The starting design is an 89-residue minibinder that lays its first two helices against a mostly helical patch on its target, a helix-turn-helix protein from Alphaproteobacteria. All structures and binding effects here come from calculation, not from experiment.

Target sequence: MKTTTGSDDDFETMTPERFRLWRKALGLKQKDAADRLGLKKRMIQYYEKGDRDGRPVEIPKSVRLACFAISSGIDDFNGTGTVVAGAPGQPAPADREPETAGHD

Starting binder: SKKDREDREMLKLAQGLFRNARSILNASTDATALALTGAVLSSVSKTHSVLEREGVDDPRNRRVMAQLQRDAAALQARFERAEAAERAQ

Folding the sequences together gives this model.
Amino acid sequence: MKTTTGSDDDFETMTPERFRLWRKALGLKQKDAADRLGLKKRMIQYYEKGDRDGRPVEIPKSVRLACFAISSGIDDFNGTGTVVAGAPGQPAPADREPETAGHD
Amino acid sequence: SKKDREDREMLKLAQGLFRNARSILNASTDATALALTGAVLSSVSKTHSVLEREGVDDPRNRRVMAQLQRDAAALQARFERAEAAERAQ
């Protein structure tokens, strides 16, 4: 196995497997990840499979950077400020019923 | 096994997050840096909890997990001292 010399020389872009493991590592179901990323659940499924109707699916750089922001507890960014997950008075990011997750 | 490989990948994620938290705290202890450090350490803790709940079978992965836990605990203690110092001012 090659080791890293100079930062990021052997940096691997996020694979479908790593996307799935990122979600699992944070304890997120596919629906939760979709809500946090502002995507449809179907898109999460495509990214985790790496395929959509027989065609390769690549995870966009914007999504990869958003995954990192979520790992860092950031729920949203409005261009000047951030919303940290669990901040008082913040509504859920998805515009869904107030019913909490956890029954799936 | 596939599970062992997946555990190792999640451990790599947690190790990367740990290094990020350490870099932030090494660079600054202002309010923004402290908020970011705390958030990243919380994610490290969450990943550790997921691995602990699922169980890590491979002895090498278990050693890496244990070392990460010790390192994260030490950084958490540094972080808490920095927060306390900020409050004392």

On binder helix 1, R5, E6 and E9 form salt bridges with target E17, R20 and R18, respectively, while M10, L13 and L17 cover target L21, W22, A25 and S71. On helix 2, L36, A39 and V40 lie along target S72 to I74, and S43 and T47 hydrogen-bond to the target backbone. This design is the first running best, and each mutant is built on the running best and compared with it.

## Mutant 1: R5E

Q: What does R5E do near the start of helix 1?

A: Predicted affinity decreases, and the change is dropped. Binder R5 pairs with target E17, so a glutamate probably turns attraction into repulsion, although the mutant cannot be placed reliably.

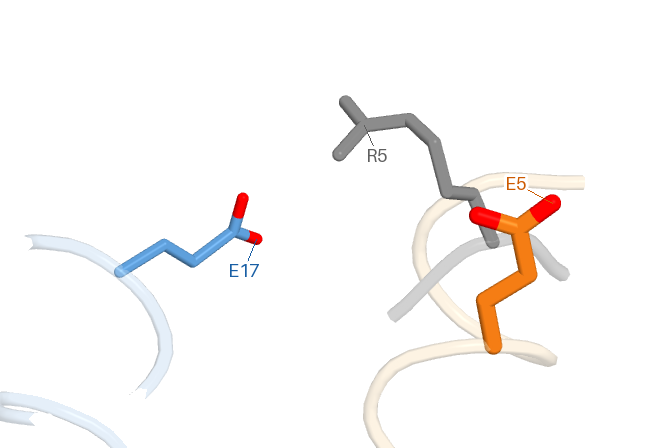
R5E beside target E17, with the old side chain in gray, the new in orange and the target in blue. In every panel, a dashed line is a polar contact in that particular model; the description keeps to bonds found in a majority of the models.

## Mutant 2: E6W and V40Q

Q: How does E6W on helix 1 fare with V40Q on helix 2?

A: The pair is expected to reduce affinity and is not kept. Tryptophan cannot replace the salt bridge to target R20, and glutamine puts a polar group where valine rests against target S72. With no dependable model of the complex, either could be responsible.

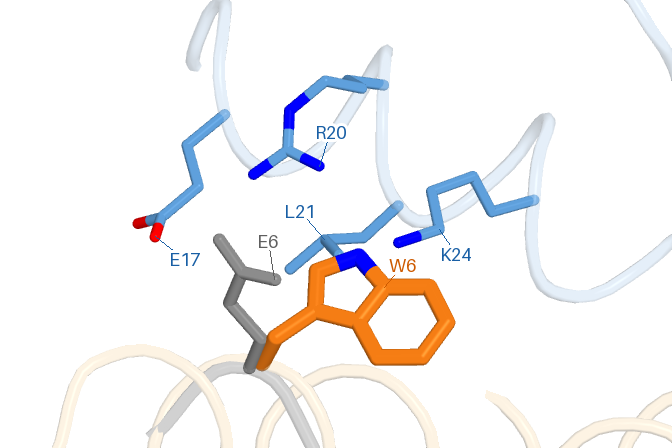
E6W laid onto the earlier design's pose, near target E17, R20, L21 and K24.

## Mutant 3: E9Y and A39N

Q: What follows from E9Y on helix 1 and A39N on helix 2?

A: Predicted affinity is about the same, so the running best stays. Binder Y9 trades the salt bridge with target R18 for packing and a hydrogen bond to its backbone, which may be an even exchange. N39 touches target G73, as alanine does.

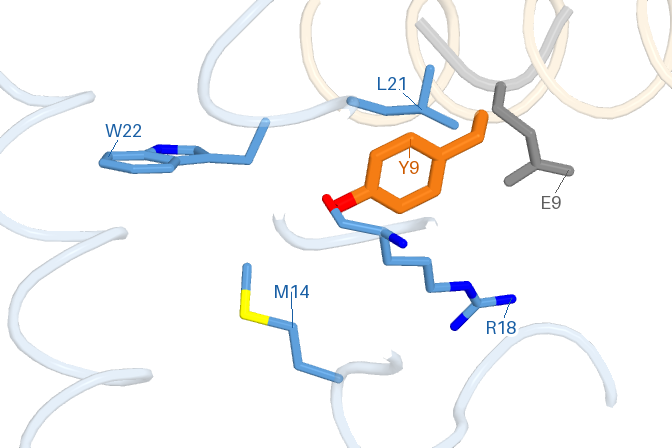
E9Y among target M14, R18, L21 and W22.

## Mutant 4: E9Q and S43W

Q: And E9Q together with S43W on helix 2?

A: This mutant is a poorer predicted binder and is set aside. Its placement is uncertain, but Q9 lacks the charge that pairs with target R18, and tryptophan may be too large where serine hydrogen-bonds to the backbone of target S71.

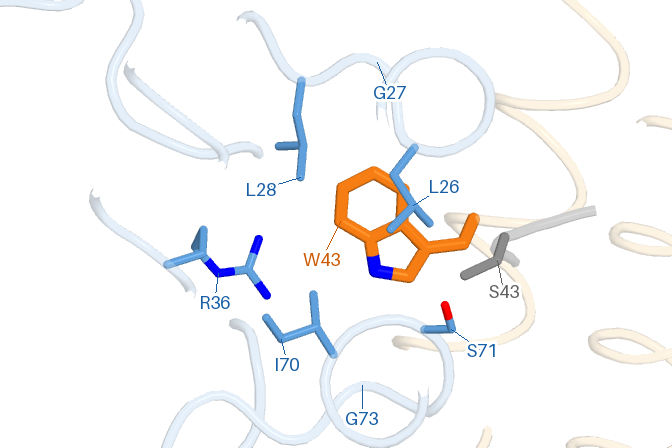
S43W with target L26, R36, I70 and S71 among its neighbors.

## Mutant 5: L13F and L17W

Q: What if two helix 1 leucines become aromatic, through L13F and L17W?

A: Predicted affinity increases, and both changes enter the running best. Binder L13 meets target W22, whereas F13 also reaches R18 and L21. W17 keeps the contact with target S71 and adds W22, A25 and L26. Together the rings seem to cover this largely nonpolar patch well enough to outweigh the loss of binder E9's salt bridge to target R18.

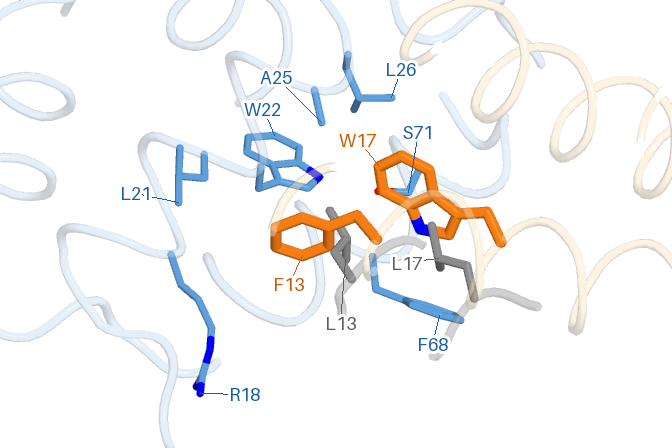
L13F and L17W against target R18, L21, W22, A25, L26, F68 and S71.

## Mutant 6: A31E and T32Q

Q: How do A31E and T32Q on helix 2 affect the design?

A: They are predicted to weaken binding greatly and are discarded. Neither original residue contacts the target consistently, and the mutant has no trustworthy pose, so the contacts leave this unexplained.

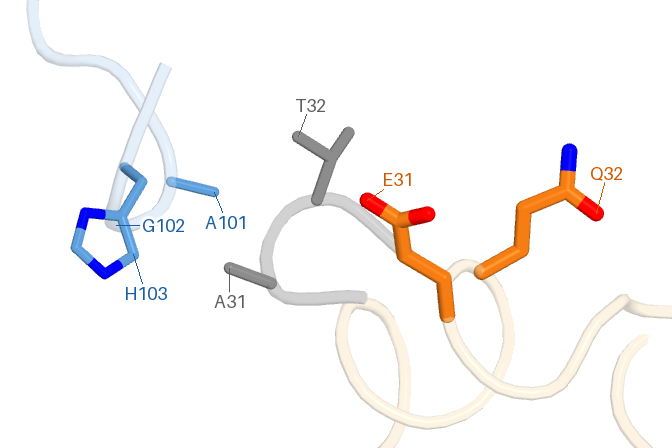
A31E and T32Q laid onto the earlier design's pose, with target A101, G102 and H103.

## Mutant 7: A39G

Q: What comes of removing a methyl group with A39G?

A: The calculation strongly disfavors it, and alanine stays. Binder A39 only grazes target S72, G73 and P88, so lost packing explains little. Glycine may loosen helix 2 in this sequence, but no reliable structure confirms that.

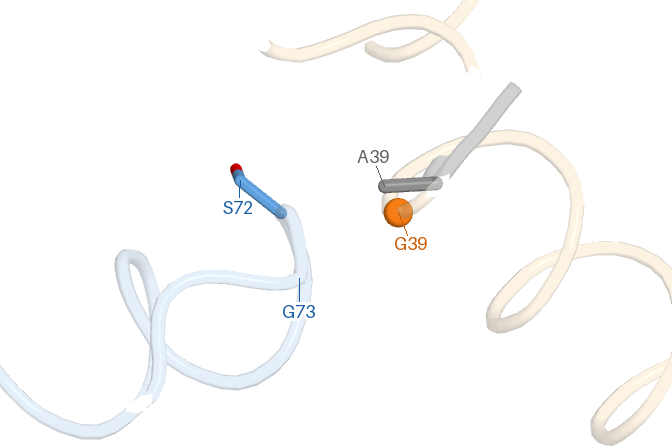
A39G next to target S72 and G73.

## Mutant 8: E6W and N20Y

Q: What happens when E6W is paired with N20Y, farther along helix 1?

A: Predicted affinity falls sharply, and neither is retained. The acid that pairs with target R20 is removed again, and a large ring replaces an asparagine that just brushes target F68. The binding geometry is unresolved, and the two effects cannot be separated.

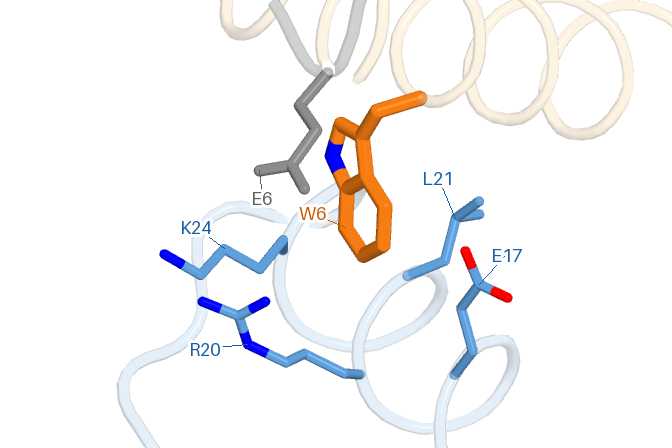
E6W near target E17, R20, L21 and K24.

## Mutant 9: F13Y and N20H

Q: How does helix 1 respond to F13Y and N20H?

A: The pair is predicted to weaken binding, leaving the running best in place. Binder Y13 hydrogen-bonds to the backbone of target R18 but stops packing against that residue. H20 rests on target F68 and hydrogen-bonds to S72, and binder L36 gains contact with target I74. The added contacts do not explain the decline, though burying polar groups may cost more than their bonds repay.

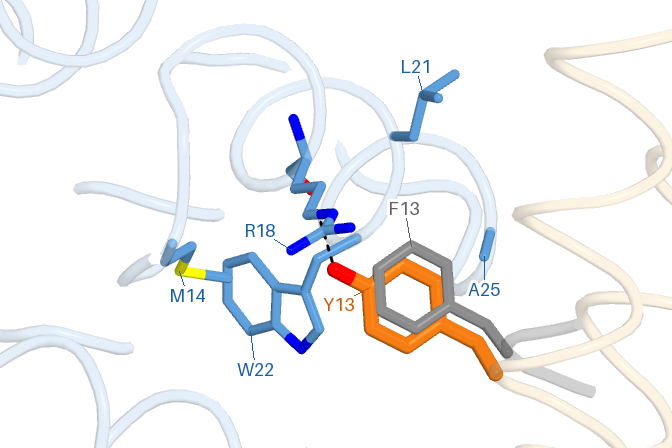
F13Y among target M14, R18, L21, W22 and A25.

## Mutant 10: F13Y and A31L

Q: What about F13Y with A31L on helix 2?

A: The result is a far poorer predicted binder and is not carried forward. No convincing pose emerges. Both mutants containing Y13 lose ground, hinting that a hydroxyl fits badly beside target L21 and W22, but neither tests it alone.

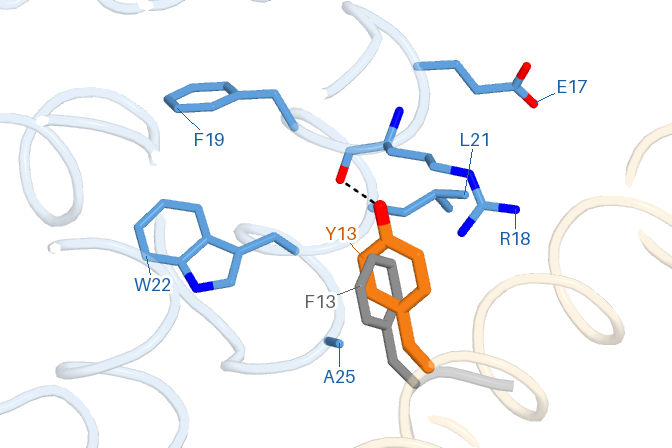
F13Y with target E17, R18, F19, L21, W22 and A25.

## Mutant 11: E9I

Q: What is the effect of making position 9 nonpolar with E9I?

A: It is expected to enhance affinity and joins the running best. Binder E9, no longer paired with target R18, simply lies against L21. Isoleucine keeps that contact as the pose shifts, and is probably a better partner for leucine than an unpaired acid.

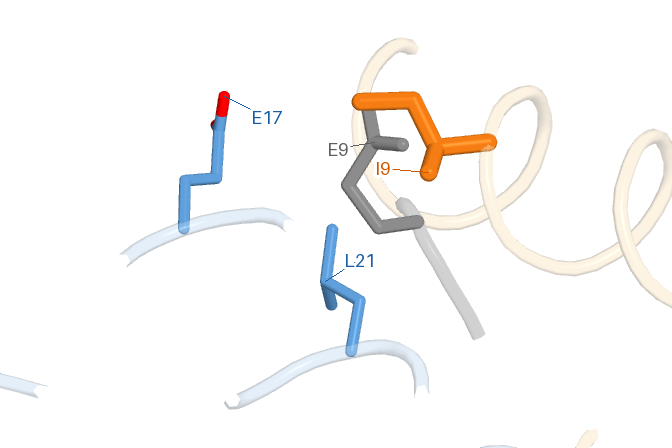
E9I beside target E17 and L21.

## Mutant 12: K12E and A39G

Q: How does K12E on helix 1 combine with A39G on helix 2?

A: The calculation favors the pair, and both are kept. The binder shifts, and position 12 goes from a lysine skimming target D10 to a glutamate skimming target R18, whose positive charge may suit it. G39, like alanine, lightly touches target S71 to G73. Since A39G alone does badly in mutant 7, K12E may supply the gain, but the background now includes I9 and neither change is isolated here.

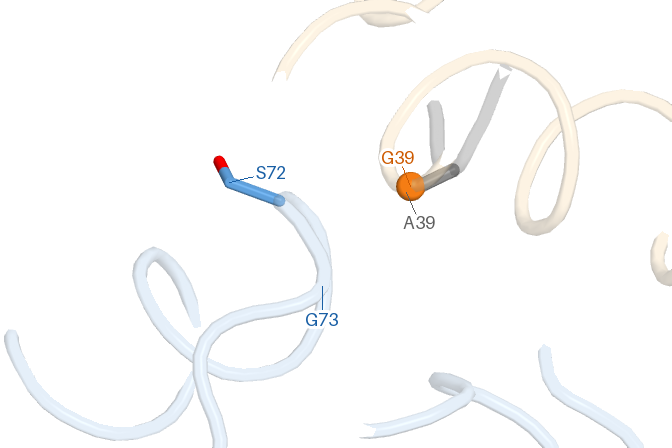
A39G alongside target S72 and G73.

## Mutant 13: G39T and V50Y

Q: What do the larger side chains of G39T and V50Y do on helix 2?

A: Predicted affinity decreases steeply, so both are dropped. Binder T39 presses against target G73, G86 and P88 and hydrogen-bonds to the G86 backbone. Y50 keeps a faint contact with target K24 and loses those with A25 and G27. Nothing here clearly accounts for so large a loss.

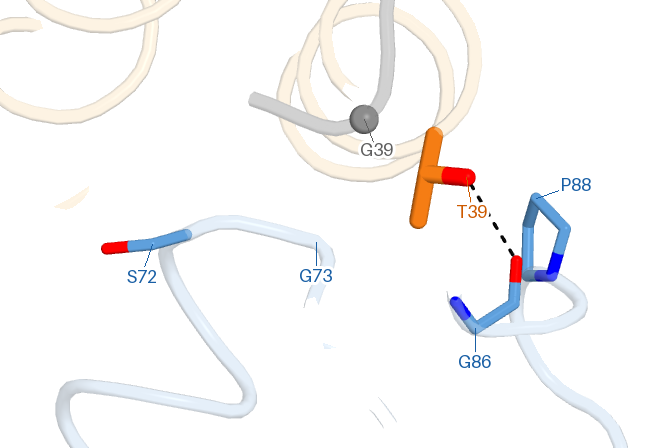
G39T near target S72, G73, G86 and P88.

## Mutant 14: E6K and W17K

Q: What if helix 1 takes two lysines, E6K and W17K?

A: They are expected to reduce affinity greatly and are rejected. The mutant cannot be positioned with confidence, but both are plausible causes: K6 would face the like charge of target R20, and K17 gives up the ring covering target W22, A25 and L26.

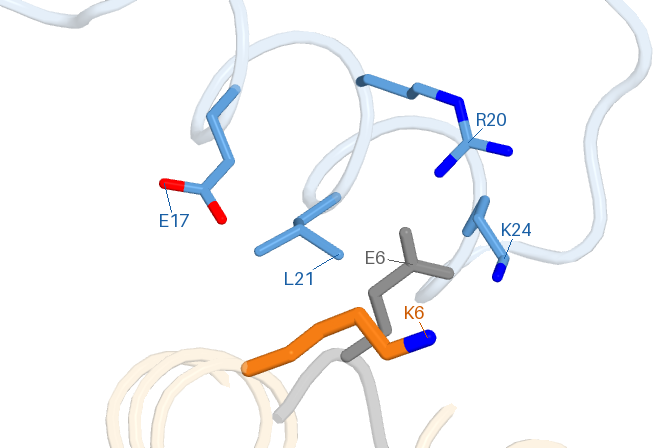
E6K with target E17, R20, L21 and K24.

## Mutant 15: V40F and E54D

Q: How do V40F and E54D on helix 2 compare with the running best?

A: They make a better predicted binder, which becomes the running best. Binder V40 touches target S72, while F40 spreads across F68, S71 and S72. Position 54 has no lasting target contact with either acid, so the ring is the likelier contributor, though it is not tested alone.

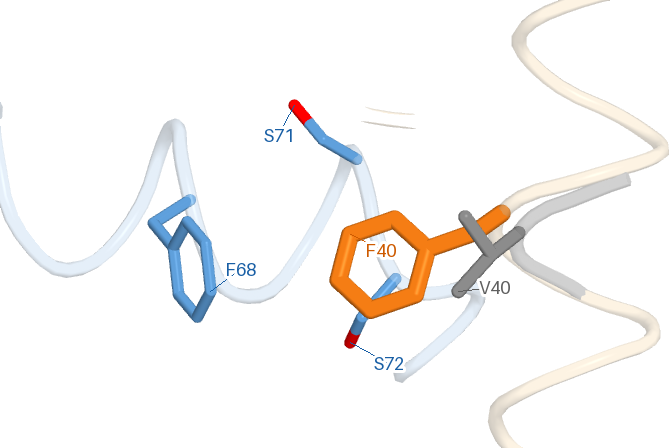
V40F against target F68, S71 and S72.

## Mutant 16: A31E and A35S

Q: What results when A31E and A35S make helix 2 more polar?

A: Predicted binding is essentially unchanged, and neither is adopted. Binder E31 finds no stable partner, and S35 only brushes target S72 and V84. Glutamate at 31, also present in mutant 6, thus appears tolerable in this setting.

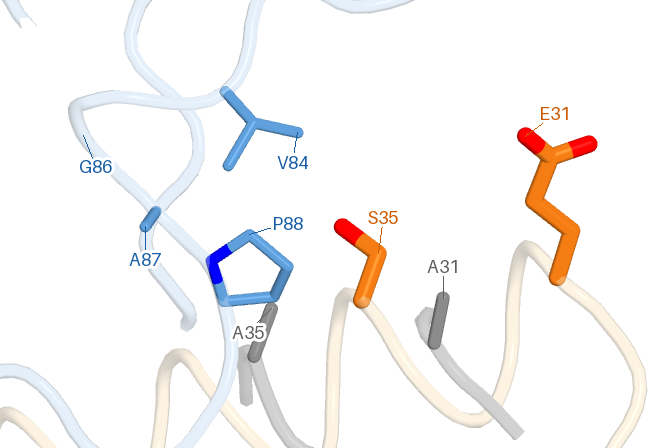
A35S and A31E with target V84, G86, A87 and P88.

## Mutant 17: M10L and N20D

Q: What do M10L and N20D bring to helix 1?

A: The calculation shows no clear preference, so the running best stands. Binder L10 covers target L21, K24 and A25 just as methionine does, suggesting that either can serve. The pose shifts, D20 settles against target F68 and F13 reaches target A25, without evident benefit.

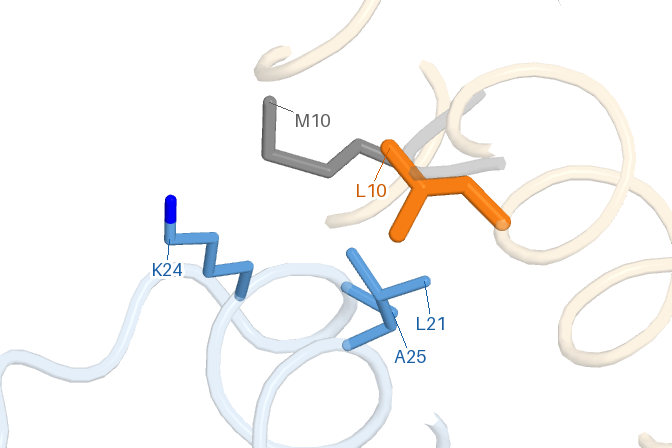
M10L beside target L21, K24 and A25.

## The overall best and what the target wants

The best design is mutant 15: SKKDREDRIMLEFAQGWFRNARSILNASTDATALALTGGFLSSVSKTHSVLERDGVDDPRNRRVMAQLQRDAAALQARFERAEAAERAQ

It carries E9I, K12E, L13F, L17W, A39G, V40F and E54D. It is a far better predicted binder than the start, and its interface is modelled with confidence.

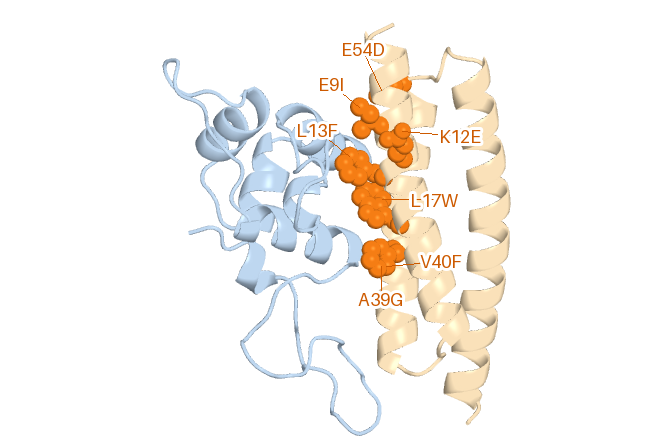
The whole final complex, with the target in pale blue, the binder in pale orange and side chains that differ from the start as orange spheres.

The predictions favor broad nonpolar coverage of target L21, W22, A25, L26 and F68. The binder supplies it with aromatic rings at 13, 17 and 40, isoleucine at 9, and methionine or perhaps leucine at 10. Beside this core, the favored design has complementary charges: in the final model, binder R5, E6 and E12 form salt bridges with target E17, R20 and R18, respectively. Small polar residues at binder 43 and 47 hydrogen-bond to the backbone of target S71 and A25.

The calculation disfavors charge reversal at binder position 5. On the less direct evidence of paired changes, it also argues against replacing E6 with tryptophan or lysine, adding a hydroxyl at 13, or placing lysine at 17 or bulk at 43. Glycine at 39 depends on its context, and extra hydrogen bonds are no guarantee of higher predicted affinity.